# Heavy- and light-chain mutations against a DUF721 domain-containing protein

The target is a DUF721 domain-containing protein from the Parcubacteria group, and the binder is an antibody Fv with a heavy and a light chain.

Target: MSWQSLKEIADNSLEQKGIKLKIKESLVIEQANDIIGNFFGADARSKSRAIYLKDGELIIAVLCRDLYVEIESQQGQFIRILNNRFSDIVVYRLKFLG

Starting binder: VH: QVQLQESGAEVMKPGASVKISCKATGYSITTYGLEWMKQRPGGGLEYIGEIFLALDTIYYNEKFKGKATFTADTSSNTAYMQLSSLTSEDSAVYYCARPYPPGYYWGQGTTLTVSS VL: DIELTQSPATLSVTPGDSVSLSCRASQSVHDTLHWYQQKSHEPPRLLIKYADELESGIPSRFSGSGSGTDFTLSINSVETEDFGMYFCGQDLKQPITFGGGTKLEIK

The predicted pose of the binder on its target:
Amino acid sequence: MSWQSLKEIADNSLEQKGIKLKIKESLVIEQANDIIGNFFGADARSKSRAIYLKDGELIIAVLCRDLYVEIESQQGQFIRILNNRFSDIVVYRLKFLG
Amino acid sequence: QVQLQESGAEVMKPGASVKISCKATGYSITTYGLEWMKQRPGGGLEYIGEIFLALDTIYYNEKFKGKATFTADTSSNTAYMQLSSLTSEDSAVYYCARPYPPGYYWGQGTTLTVSS
Amino acid sequence: DIELTQSPATLSVTPGDSVSLSCRASQSVHDTLHWYQQKSHEPPRLLIKYADELESGIPSRFSGSGSGTDFTLSINSVETEDFGMYFCGQDLKQPITFGGGTKLEIK
């Protein structure tokens, strides 16, 4: 069974269930971590990580204060890029742990 | 201080193309996205799209795909918007803006008049 | 696209009056709604960001409130320099959209 076949089965069977929501949340977190690396640099990717998404709030762990300040100051740009990748409002706010 | 300086007013014939420039000072256009806006007589603002040089991506509002093309020259810190196949509907003031939020800083505007 | 509907289209007031301008979004934008002022022959100027955050250099007689779909810009004791156009705008979802504007004019 191919990867594409498994993906299609999962999409069809999970459409109306909370499992589809959790898969979408995982994809949002993955894209957020990609943006961290591409936008703030590879070094930032090793010092911060999007962890989970709850009620449109994306939780990011950040290991250093300078990076926290940088990501927070660019929050609007981060959210706009992320939501555009999904053509939807998937995040409206960042929250930070650390 | 951040400043956005646009090119001067243009009078063009239908069917022509025009290229509007937006020179940024006080920051690098590789650090922030740059937005383009249209305002027709009567005041309505329309978002044309934006360029994100840091992520090598461009977003065009669906209404302006095929009409507007964005480019930039990082060595001169200048963004450009080309409007093609001009019609009277393209007569407007065009703004470049540095976002976050939208239009945090605005260029002075470029008035485009398309007349037969 | 998220539509922003501003009301009223025109407000005629005397300096010293206090006024409220409304902006309604066709779907929730949470607090990602901004207010702009535009005087004749000038680019717009940001007044309020994120529904209620007054931008640096803007007089304290301006204030914003609301979240979700209903937002208000208030001007306490209008001054003659406040006459002009007022727009709301959202950037939570592409494309960015603006309201049609409210014209504040002298009575």
């Amino acid at each position: 069974m191919s990867w594409q076949s498994l993906k299609e089965i999962a999409d069809n069977s999970l459409e109306q269930k909370g499992i589809k929501l959790k898969i979408k949340e995982s994809l949002v977190i993955e894209q957020a971590n990609d943006i961290i690396g591409n936008f703030f640099g590879a070094d930032a990717r090793s010092k911060s990580r999007a962890i989970y998404l709850k009620d449109g709030e994306l939780i990011i762990a950040v290991l250093c204060r300078d990076l926290y300040v940088e990501i927070e100051s660019q929050q609007g740009q981060f959210i706009r890029i992320l939501n555009n990748r999904f053509s939807d409002i998937v995040v409206y706010r960042l929250k930070f742990l650390g | 201080q951040v400043q956005l300086q646009e090119s001067g007013a243009e009078v063009m014939k239908p069917g022509a193309s025009v290229k509007i420039s937006c020179k940024a000072t006080g920051y690098s256009i590789t650090t922030y996205g740059l937005e383009w806006m249209k305002q027709r007589p009567g005041g309505g603002l329309e978002y044309i799209g934006e360029i994100f040089l840091a992520l090598d991506t461009i977003y065009y509002n669906e209404k302006f795909k095929g009409k507007a093309t964005f480019t930039a020259d990082t060595s001169s810190n200048t963004a450009y918007m080309q409007l093609s196949s001009l019609t009277s509907e393209d007569s407007a003031v065009y703004y470049c803006a540095r976002p976050y939020p939208p239009g945090y800083y605005w260029g002075q505007g470029t008035t485009l008049t398309v007349s037969s | 696209d998220i539509e922003l509907t501003q009301s009223p289209a025109t407000l005629s007031v005397t300096p010293g009056d206090s006024v409220s301008l409304s902006c309604r979004a066709s779907q929730s934008v949470h607090d990602t709604l901004h207010w702009y002022q535009q005087k004749s022959h000038e680019p717009p100027r940001l007044l309020i960001k994120y529904a209620d955050e007054l931008e640096s250099g803007i007089p304290s007689r301006f204030s914003g409130s609301g979240s979700g779909t209903d937002f208000t810009l208030s001007i306490n004791s209008v001054e003659t320099e406040d006459f002009g156009m007022y727009f709301c705008g959202q950037d939570l979802k592409q494309p960015i959209t603006f309201g049609g504007g409210t014209k504040l004019e002298i009575k």

Where this document speaks of better or worse binding, it means a computed prediction, and the structures are modelled too; nothing here has been measured. Residues are numbered sequentially along each chain.

## Heavy Y32R, light D91L and light L92F

Is predicted binding gained or reduced with heavy Y32R, light D91L and light L92F together? Reduced, by a wide margin, so the starting design remains the parent. There, heavy Tyr32 in CDR-H1 packs against target Gln74. In CDR-L3, light Asp91 forms a salt bridge with target Arg80, while light Leu92 packs on target Ile89 and Tyr92 and its backbone hydrogen-bonds to Asn83. The mutant yields no trustworthy placement, so its new contacts can't be read. Losing the negative charge opposite Arg80 may contribute, but the three mutations can't be separated.

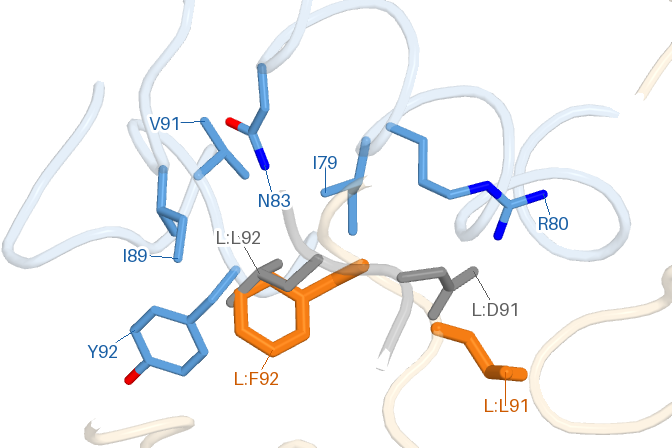
Light L92F and D91L with target Ile79, Arg80, Asn83, Ile89, Val91 and Tyr92; the old side chains are gray, the new ones orange and the target's residues blue. In every panel, a dashed line is a polar contact in that particular model; only those that persist from model to model count as bonds in the text.

## Heavy L55V

Does the heavy L55V mutant represent an improvement in predicted binding to the target? No; it is neither better nor worse, and the parent is kept. Heavy Leu55, in CDR-H2, packs on target Asn38, Phe39 and Ile81. Valine keeps Phe39 and Ile81 but loses Asn38, and elsewhere light Gln94 gains a hydrogen bond to target Asn84. Valine is smaller but still hydrophobic, which probably explains why the two main contacts survive.

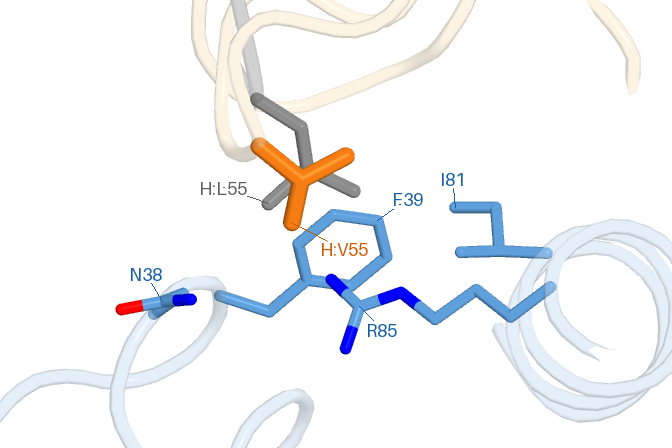
Heavy L55V with target Asn38, Phe39, Ile81 and Arg85.

## Heavy Y32F, heavy L55T and light I96F

What's the effect of heavy Y32F, heavy L55T and light I96F on predicted binding? Neutral, and the parent stays. Heavy Phe32 still packs on target Gln74 and adds Gln77. Heavy Thr55 gives up the packing on Asn38, Phe39 and Ile81 for a hydrogen bond to Asn84. Light Ile96, in CDR-L3, packs on Arg80 in the parent, but Phe96 has no lasting contact. The whole pose shifts, and the light Asp91 salt bridge with Arg80 goes, while heavy Phe52 now packs on Arg80 and light Tyr50 on Arg93. Gains and losses may roughly offset each other, though the contacts don't prove it.

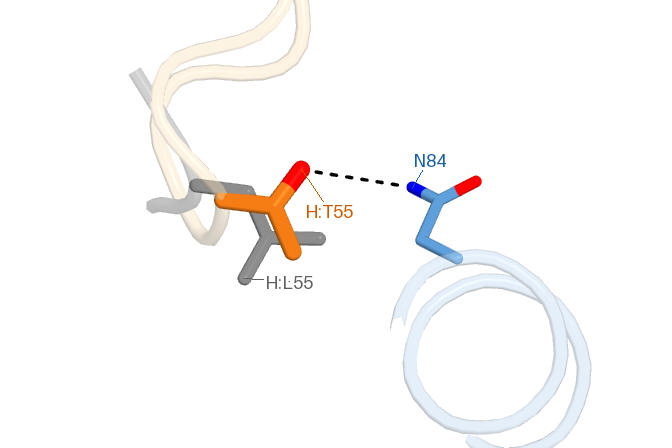
Heavy L55T with target Asn84, the old binder laid onto the new pose.

## Light H30Y

Does light H30Y weaken the predicted interaction between the binder and the target? No, the interaction tightens, and this mutant becomes the parent. Light His30, in CDR-L1, packs on target Tyr92 alone. Tyr30 keeps that contact and also reaches Ile89. This is a single mutation, so the predicted gain belongs to it. The likely reason is that tyrosine's larger aromatic side chain covers more of this hydrophobic patch.

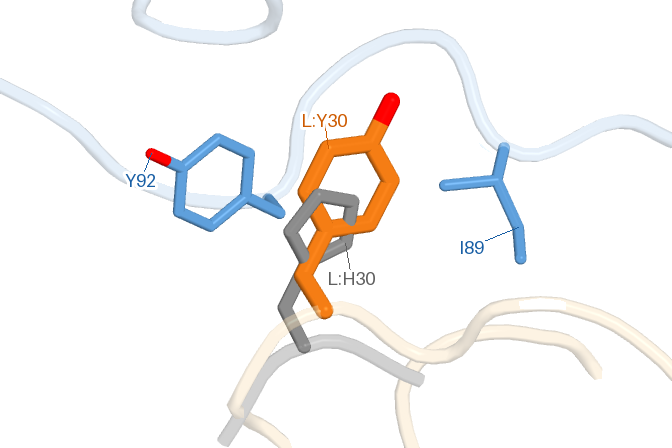
Light H30Y with target Ile89 and Tyr92.

## Heavy F52V, light T32I and light Q94R

Is predicted binding gained or reduced with heavy F52V, light T32I and light Q94R? Reduced, and heavily; the parent is unchanged. In the parent, heavy Phe52 in CDR-H2 packs on target Gln77 and Ile81, light Thr32 in CDR-L1 only grazes Tyr92, and light Gln94 in CDR-L3 packs on Arg80 and Asn84. The model finds no reliable pose for the mutant. One plausible problem is that Q94R sets a positive charge near the target's own Arg80, but the smaller side chain at heavy 52 could matter as much.

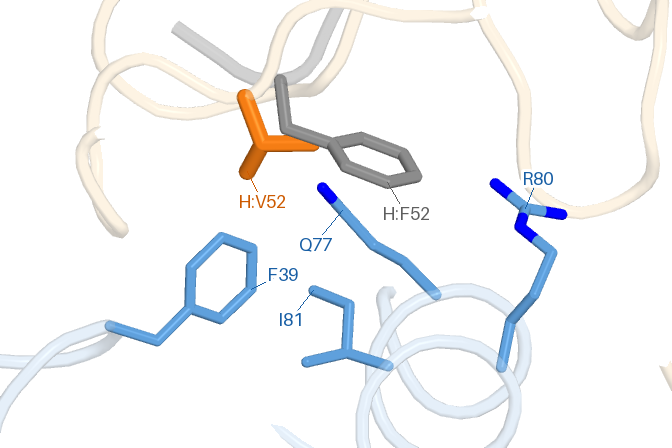
Heavy F52V with target Phe39, Gln77, Arg80 and Ile81.

## Heavy P99E

Does the heavy P99E mutant represent an improvement in predicted binding to the target? No; binding comes out neither better nor worse, and proline stays in the parent. Heavy Pro99, in CDR-H3, makes only slight contact with target Arg80. Glu99 forms a salt bridge with Arg80 and packs on Gln77. Yet two hydrogen bonds to Gln77 disappear, one from the backbone of heavy Gly33 and one from heavy Tyr100. Those losses may cancel what the opposite charges bring.

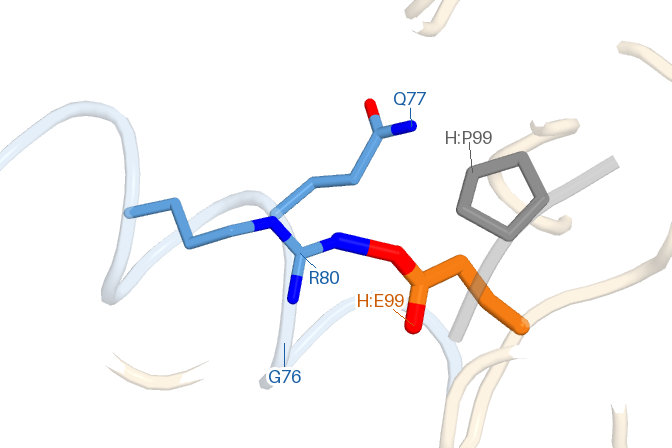
Heavy P99E with target Gly76, Gln77 and Arg80.

## Heavy T31N, heavy L55R and light Y30R

What's the effect of heavy T31N, heavy L55R and light Y30R on predicted binding? Negative, strongly so, and the parent stays. Before the change, the backbone of heavy Thr31 hydrogen-bonds to target Gln74, heavy Leu55 packs on Asn38, Phe39 and Ile81, and light Tyr30 packs on Ile89 and Tyr92. Afterwards no pose can be relied on. Two hydrophobic contact points become charged at once, which probably suits these surfaces poorly, though no single mutation can be blamed.

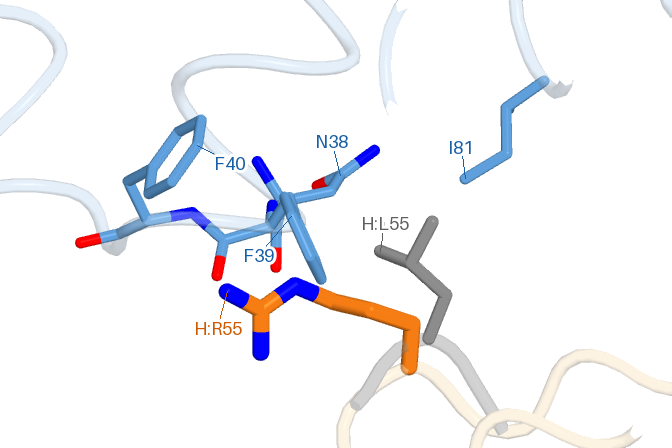
Heavy L55R with target Asn38, Phe39, Phe40 and Ile81, the mutant laid onto the parent's pose.

## Heavy A54K and light D31E

Does the pair heavy A54K and light D31E weaken the predicted interaction with the target? No, it tightens, and both mutations pass into the parent. Heavy Ala54, in CDR-H2, packs on target Phe39; Lys54 keeps that contact and adds a hydrogen bond to the backbone of Phe39. Light Asp31, in CDR-L1, has a salt bridge with Arg93, and Glu31 preserves it. Heavy Tyr100 loses its hydrogen bond to Gln77. The longer, polar lysine offers the clearest new contact, but the pair was tested together, so the gain is shared.

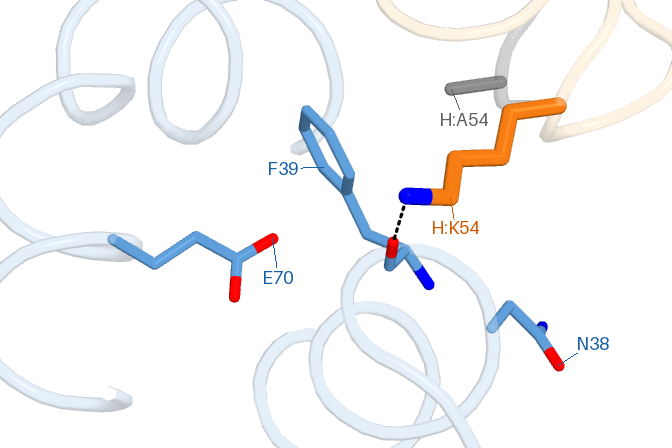
Heavy A54K with target Asn38, Phe39 and Glu70.

## Heavy P99E, heavy P101N and light T32A

Is predicted binding gained or reduced with heavy P99E, heavy P101N and light T32A? Gained, and all three mutations enter the parent. Heavy Glu99 makes a salt bridge with target Arg80 and packs on Gly76. Heavy Asn101, also in CDR-H3, touches Glu72 and Gln75 only lightly, where Pro101 grazed Ser73. Light Ala32 now packs on Tyr92. Heavy Tyr32 gains a hydrogen bond to Ser73, and light Tyr30 spreads onto Asp55 and Gly56. P99E was neutral alone in an earlier parent, so the salt bridge may not be the whole explanation; the contacts don't settle which mutation matters most.

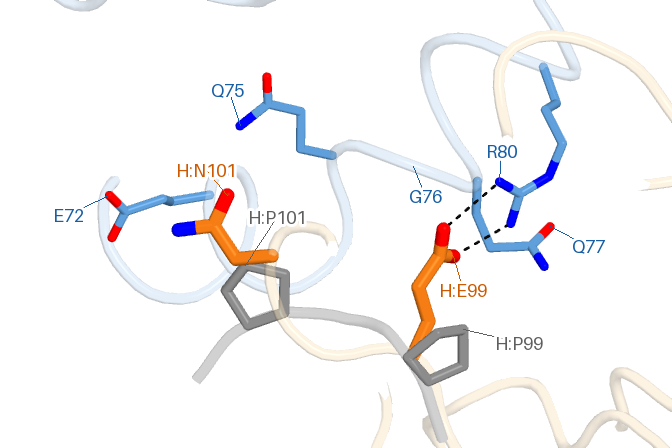
Heavy P99E and P101N with target Glu72, Gln75, Gly76, Gln77 and Arg80, the old binder laid onto the new pose.

## Heavy E99N and light E31P

Does the mutant with heavy E99N and light E31P represent an improvement in predicted binding? No, a regression, and the parent holds. Heavy Asn99 loses the salt bridge with target Arg80 and touches its surroundings only weakly. Light Glu31 hydrogen-bonds to and packs on Tyr92 in the parent, whereas Pro31 packs on Arg93 instead. The salt bridge between heavy Lys54 and Glu70 also vanishes. Removing two negative charges beside a site containing Arg80 and Arg93 is a reasonable explanation, with the share of each unknown.

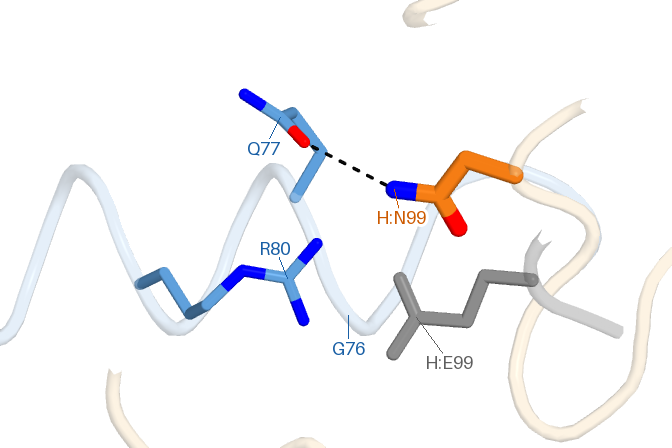
Heavy E99N with target Gly76, Gln77 and Arg80.

## Heavy K54L, heavy E99Q and light A32D

What's the effect of heavy K54L, heavy E99Q and light A32D on predicted binding? Negative, by a large margin, so the parent is retained. Heavy Leu54 still packs on target Phe39 but cannot keep lysine's salt bridge with Glu70. Heavy Gln99 keeps only a hydrogen bond to Arg80 in place of a salt bridge. Light Asp32 loses alanine's packing on Tyr92. Two charge pairs and one hydrophobic contact go together, which likely explains the drop without ranking the three.

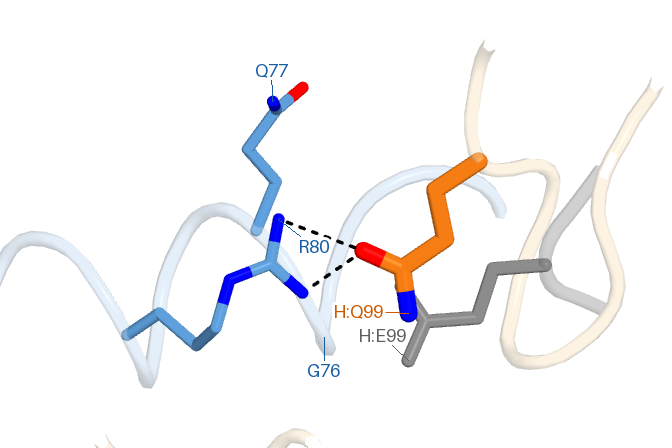
Heavy E99Q with target Gly76, Gln77 and Arg80.

## Light Y30F and light L92V

Do light Y30F and light L92V weaken the predicted interaction? No, it is essentially unaffected, and the parent remains. Light Phe30 packs on the same target residues as Tyr30: Asp55, Gly56, Ile89 and Tyr92. Light Val92 keeps its backbone hydrogen bond to Asn83 and its packing on Ile89 and Tyr92, and adds Ile79. Both replacements preserve hydrophobic character, and Phe30 stays aromatic, which probably accounts for the tolerance.

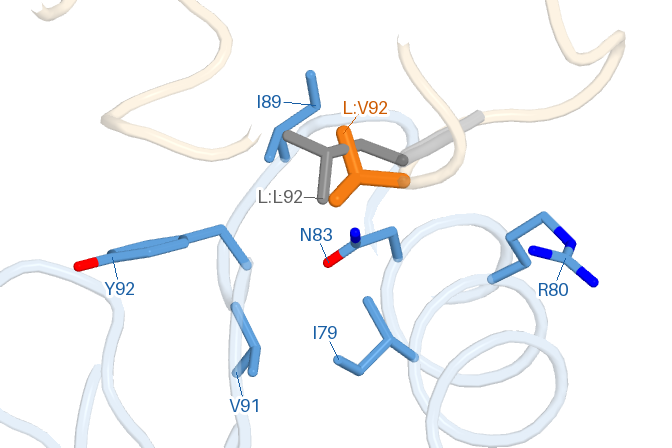
Light L92V with target Ile79, Arg80, Asn83, Ile89, Val91 and Tyr92.

## Heavy E50K, heavy F52Y and light L92D

Is predicted binding gained or reduced with heavy E50K, heavy F52Y and light L92D? Reduced, to a large degree, and the parent stands. In it, heavy Glu50 in CDR-H2 hydrogen-bonds to target Gln77, heavy Phe52 packs on Phe39 and Gln77, and light Leu92 packs on Ile89 and Tyr92. The mutant has no dependable pose. A charged aspartate in place of leucine is a poor match for Ile89, and E50K reverses a charge, but the blame can't be divided.

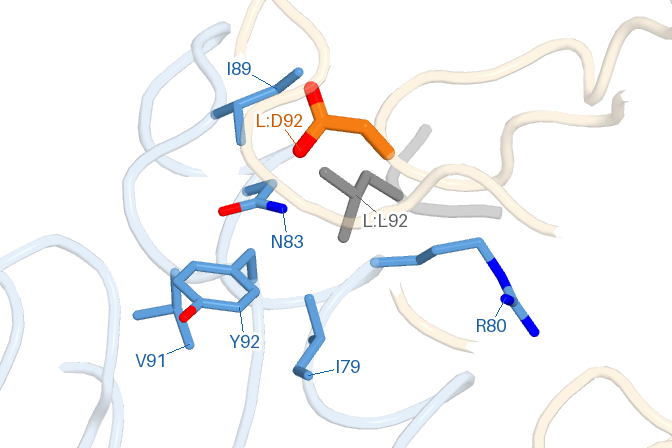
Light L92D with target Ile79, Arg80, Asn83, Ile89, Val91 and Tyr92, the mutant laid onto the parent's pose.

## Heavy E99D, light E31I and light Q94N

Does the mutant with heavy E99D, light E31I and light Q94N represent an improvement in predicted binding? No, a regression, and the parent is kept. Heavy Asp99 retains the salt bridge with target Arg80 but loses the packing on Gly76, perhaps because its side chain is shorter. Light Ile31 still packs on Tyr92 without glutamate's hydrogen bond. Light Asn94, like Gln94, makes only marginal contact. Heavy Glu50 also loses its hydrogen bond to Gln77, and the causes remain tangled.

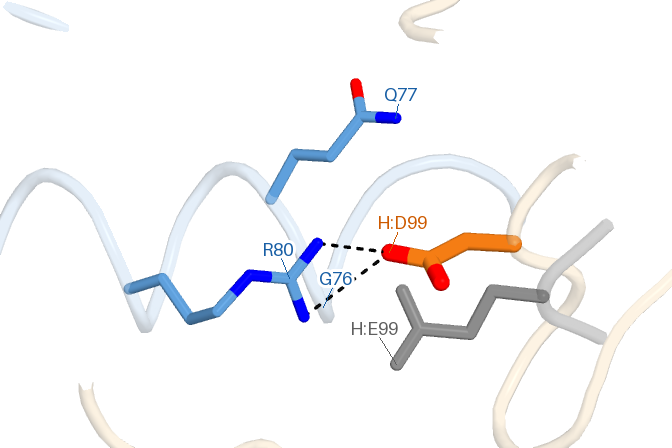
Heavy E99D with target Gly76, Gln77 and Arg80.

## Heavy E99P and light Y30K

What's the effect of heavy E99P and light Y30K on predicted binding? Neutral, and the parent does not change. Heavy Pro99 gives up the salt bridge with target Arg80, but its backbone hydrogen-bonds to Gln74 and it packs on Gln77. Light Lys30 keeps Tyr92, loses Ile89 and hydrogen-bonds to the backbone of Asp55. Heavy Tyr32 turns to Phe39 and Glu70. New contacts may compensate for the lost ones.

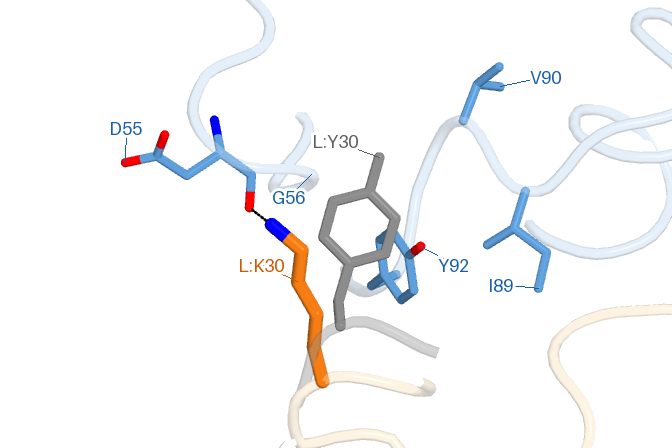
Light Y30K with target Asp55, Gly56, Ile89, Val90 and Tyr92.

## Light Y50S

Does light Y50S weaken the predicted interaction between the binder and the target? Yes, it weakens it, and tyrosine stays. Light Tyr50, in CDR-L2, packs on target Tyr92 and Arg93; Ser50 has no lasting contact. Light Glu31 moves from Tyr92 to a salt bridge with Arg93, which evidently doesn't make up the difference. As a lone mutation, this one carries the predicted loss itself, most likely because serine is too small to replace the aromatic packing.

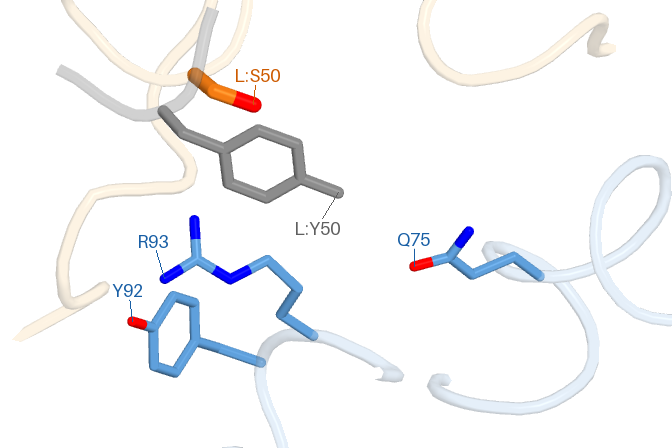
Light Y50S with target Gln75, Tyr92 and Arg93.

## The best design

The best design is the parent left standing: the starting binder with heavy A54K, P99E and P101N and light H30Y, D31E and T32A. It is predicted to bind far better than the start.

Final binder: VH: QVQLQESGAEVMKPGASVKISCKATGYSITTYGLEWMKQRPGGGLEYIGEIFLKLDTIYYNEKFKGKATFTADTSSNTAYMQLSSLTSEDSAVYYCAREYNPGYYWGQGTTLTVSS VL: DIELTQSPATLSVTPGDSVSLSCRASQSVYEALHWYQQKSHEPPRLLIKYADELESGIPSRFSGSGSGTDFTLSINSVETEDFGMYFCGQDLKQPITFGGGTKLEIK

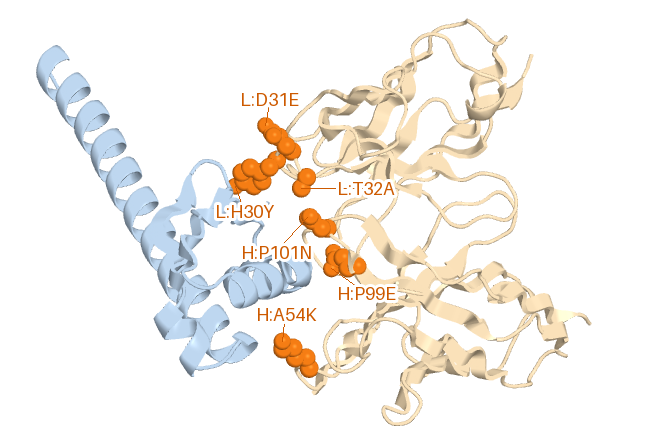
The whole final complex, target pale blue and binder pale orange, with the side chains that differ from the start as orange spheres.

## What this target wants from a binder

The predictions favor a light chain that covers target Ile89 and Tyr92. The firmest evidence is at light 30, where tyrosine beats histidine, and at light 50, where tyrosine beats serine, each tested alone. Phenylalanine and even lysine pass at light 30 in paired mutants. Light 92 favors a hydrophobic side chain: leucine and valine serve, while aspartate appears only in a failed combination. At light 32, small alanine sits in the best design.

Around target Arg80 and Arg93, negative charge looks useful. Light 31 favors glutamate, since proline and isoleucine there both accompany losses. Heavy 99 is less certain: glutamate pairs with Arg80, yet proline does about as well in two comparisons, while asparagine, glutamine and aspartate appear only in weaker combinations.

On the heavy chain, lysine at 54 can reach Phe39 and Glu70, though it was never tested alone. Position 55 is tolerant, accepting valine and, in company, threonine. Phenylalanine at 52 and glutamate at 50 are best left alone, because changes there occur only in mutants that fail badly.

What to avoid, with the caution due to mixed mutations, is added positive charge near Arg80 and charged side chains forced into the hydrophobic contacts at heavy 55 and light 92.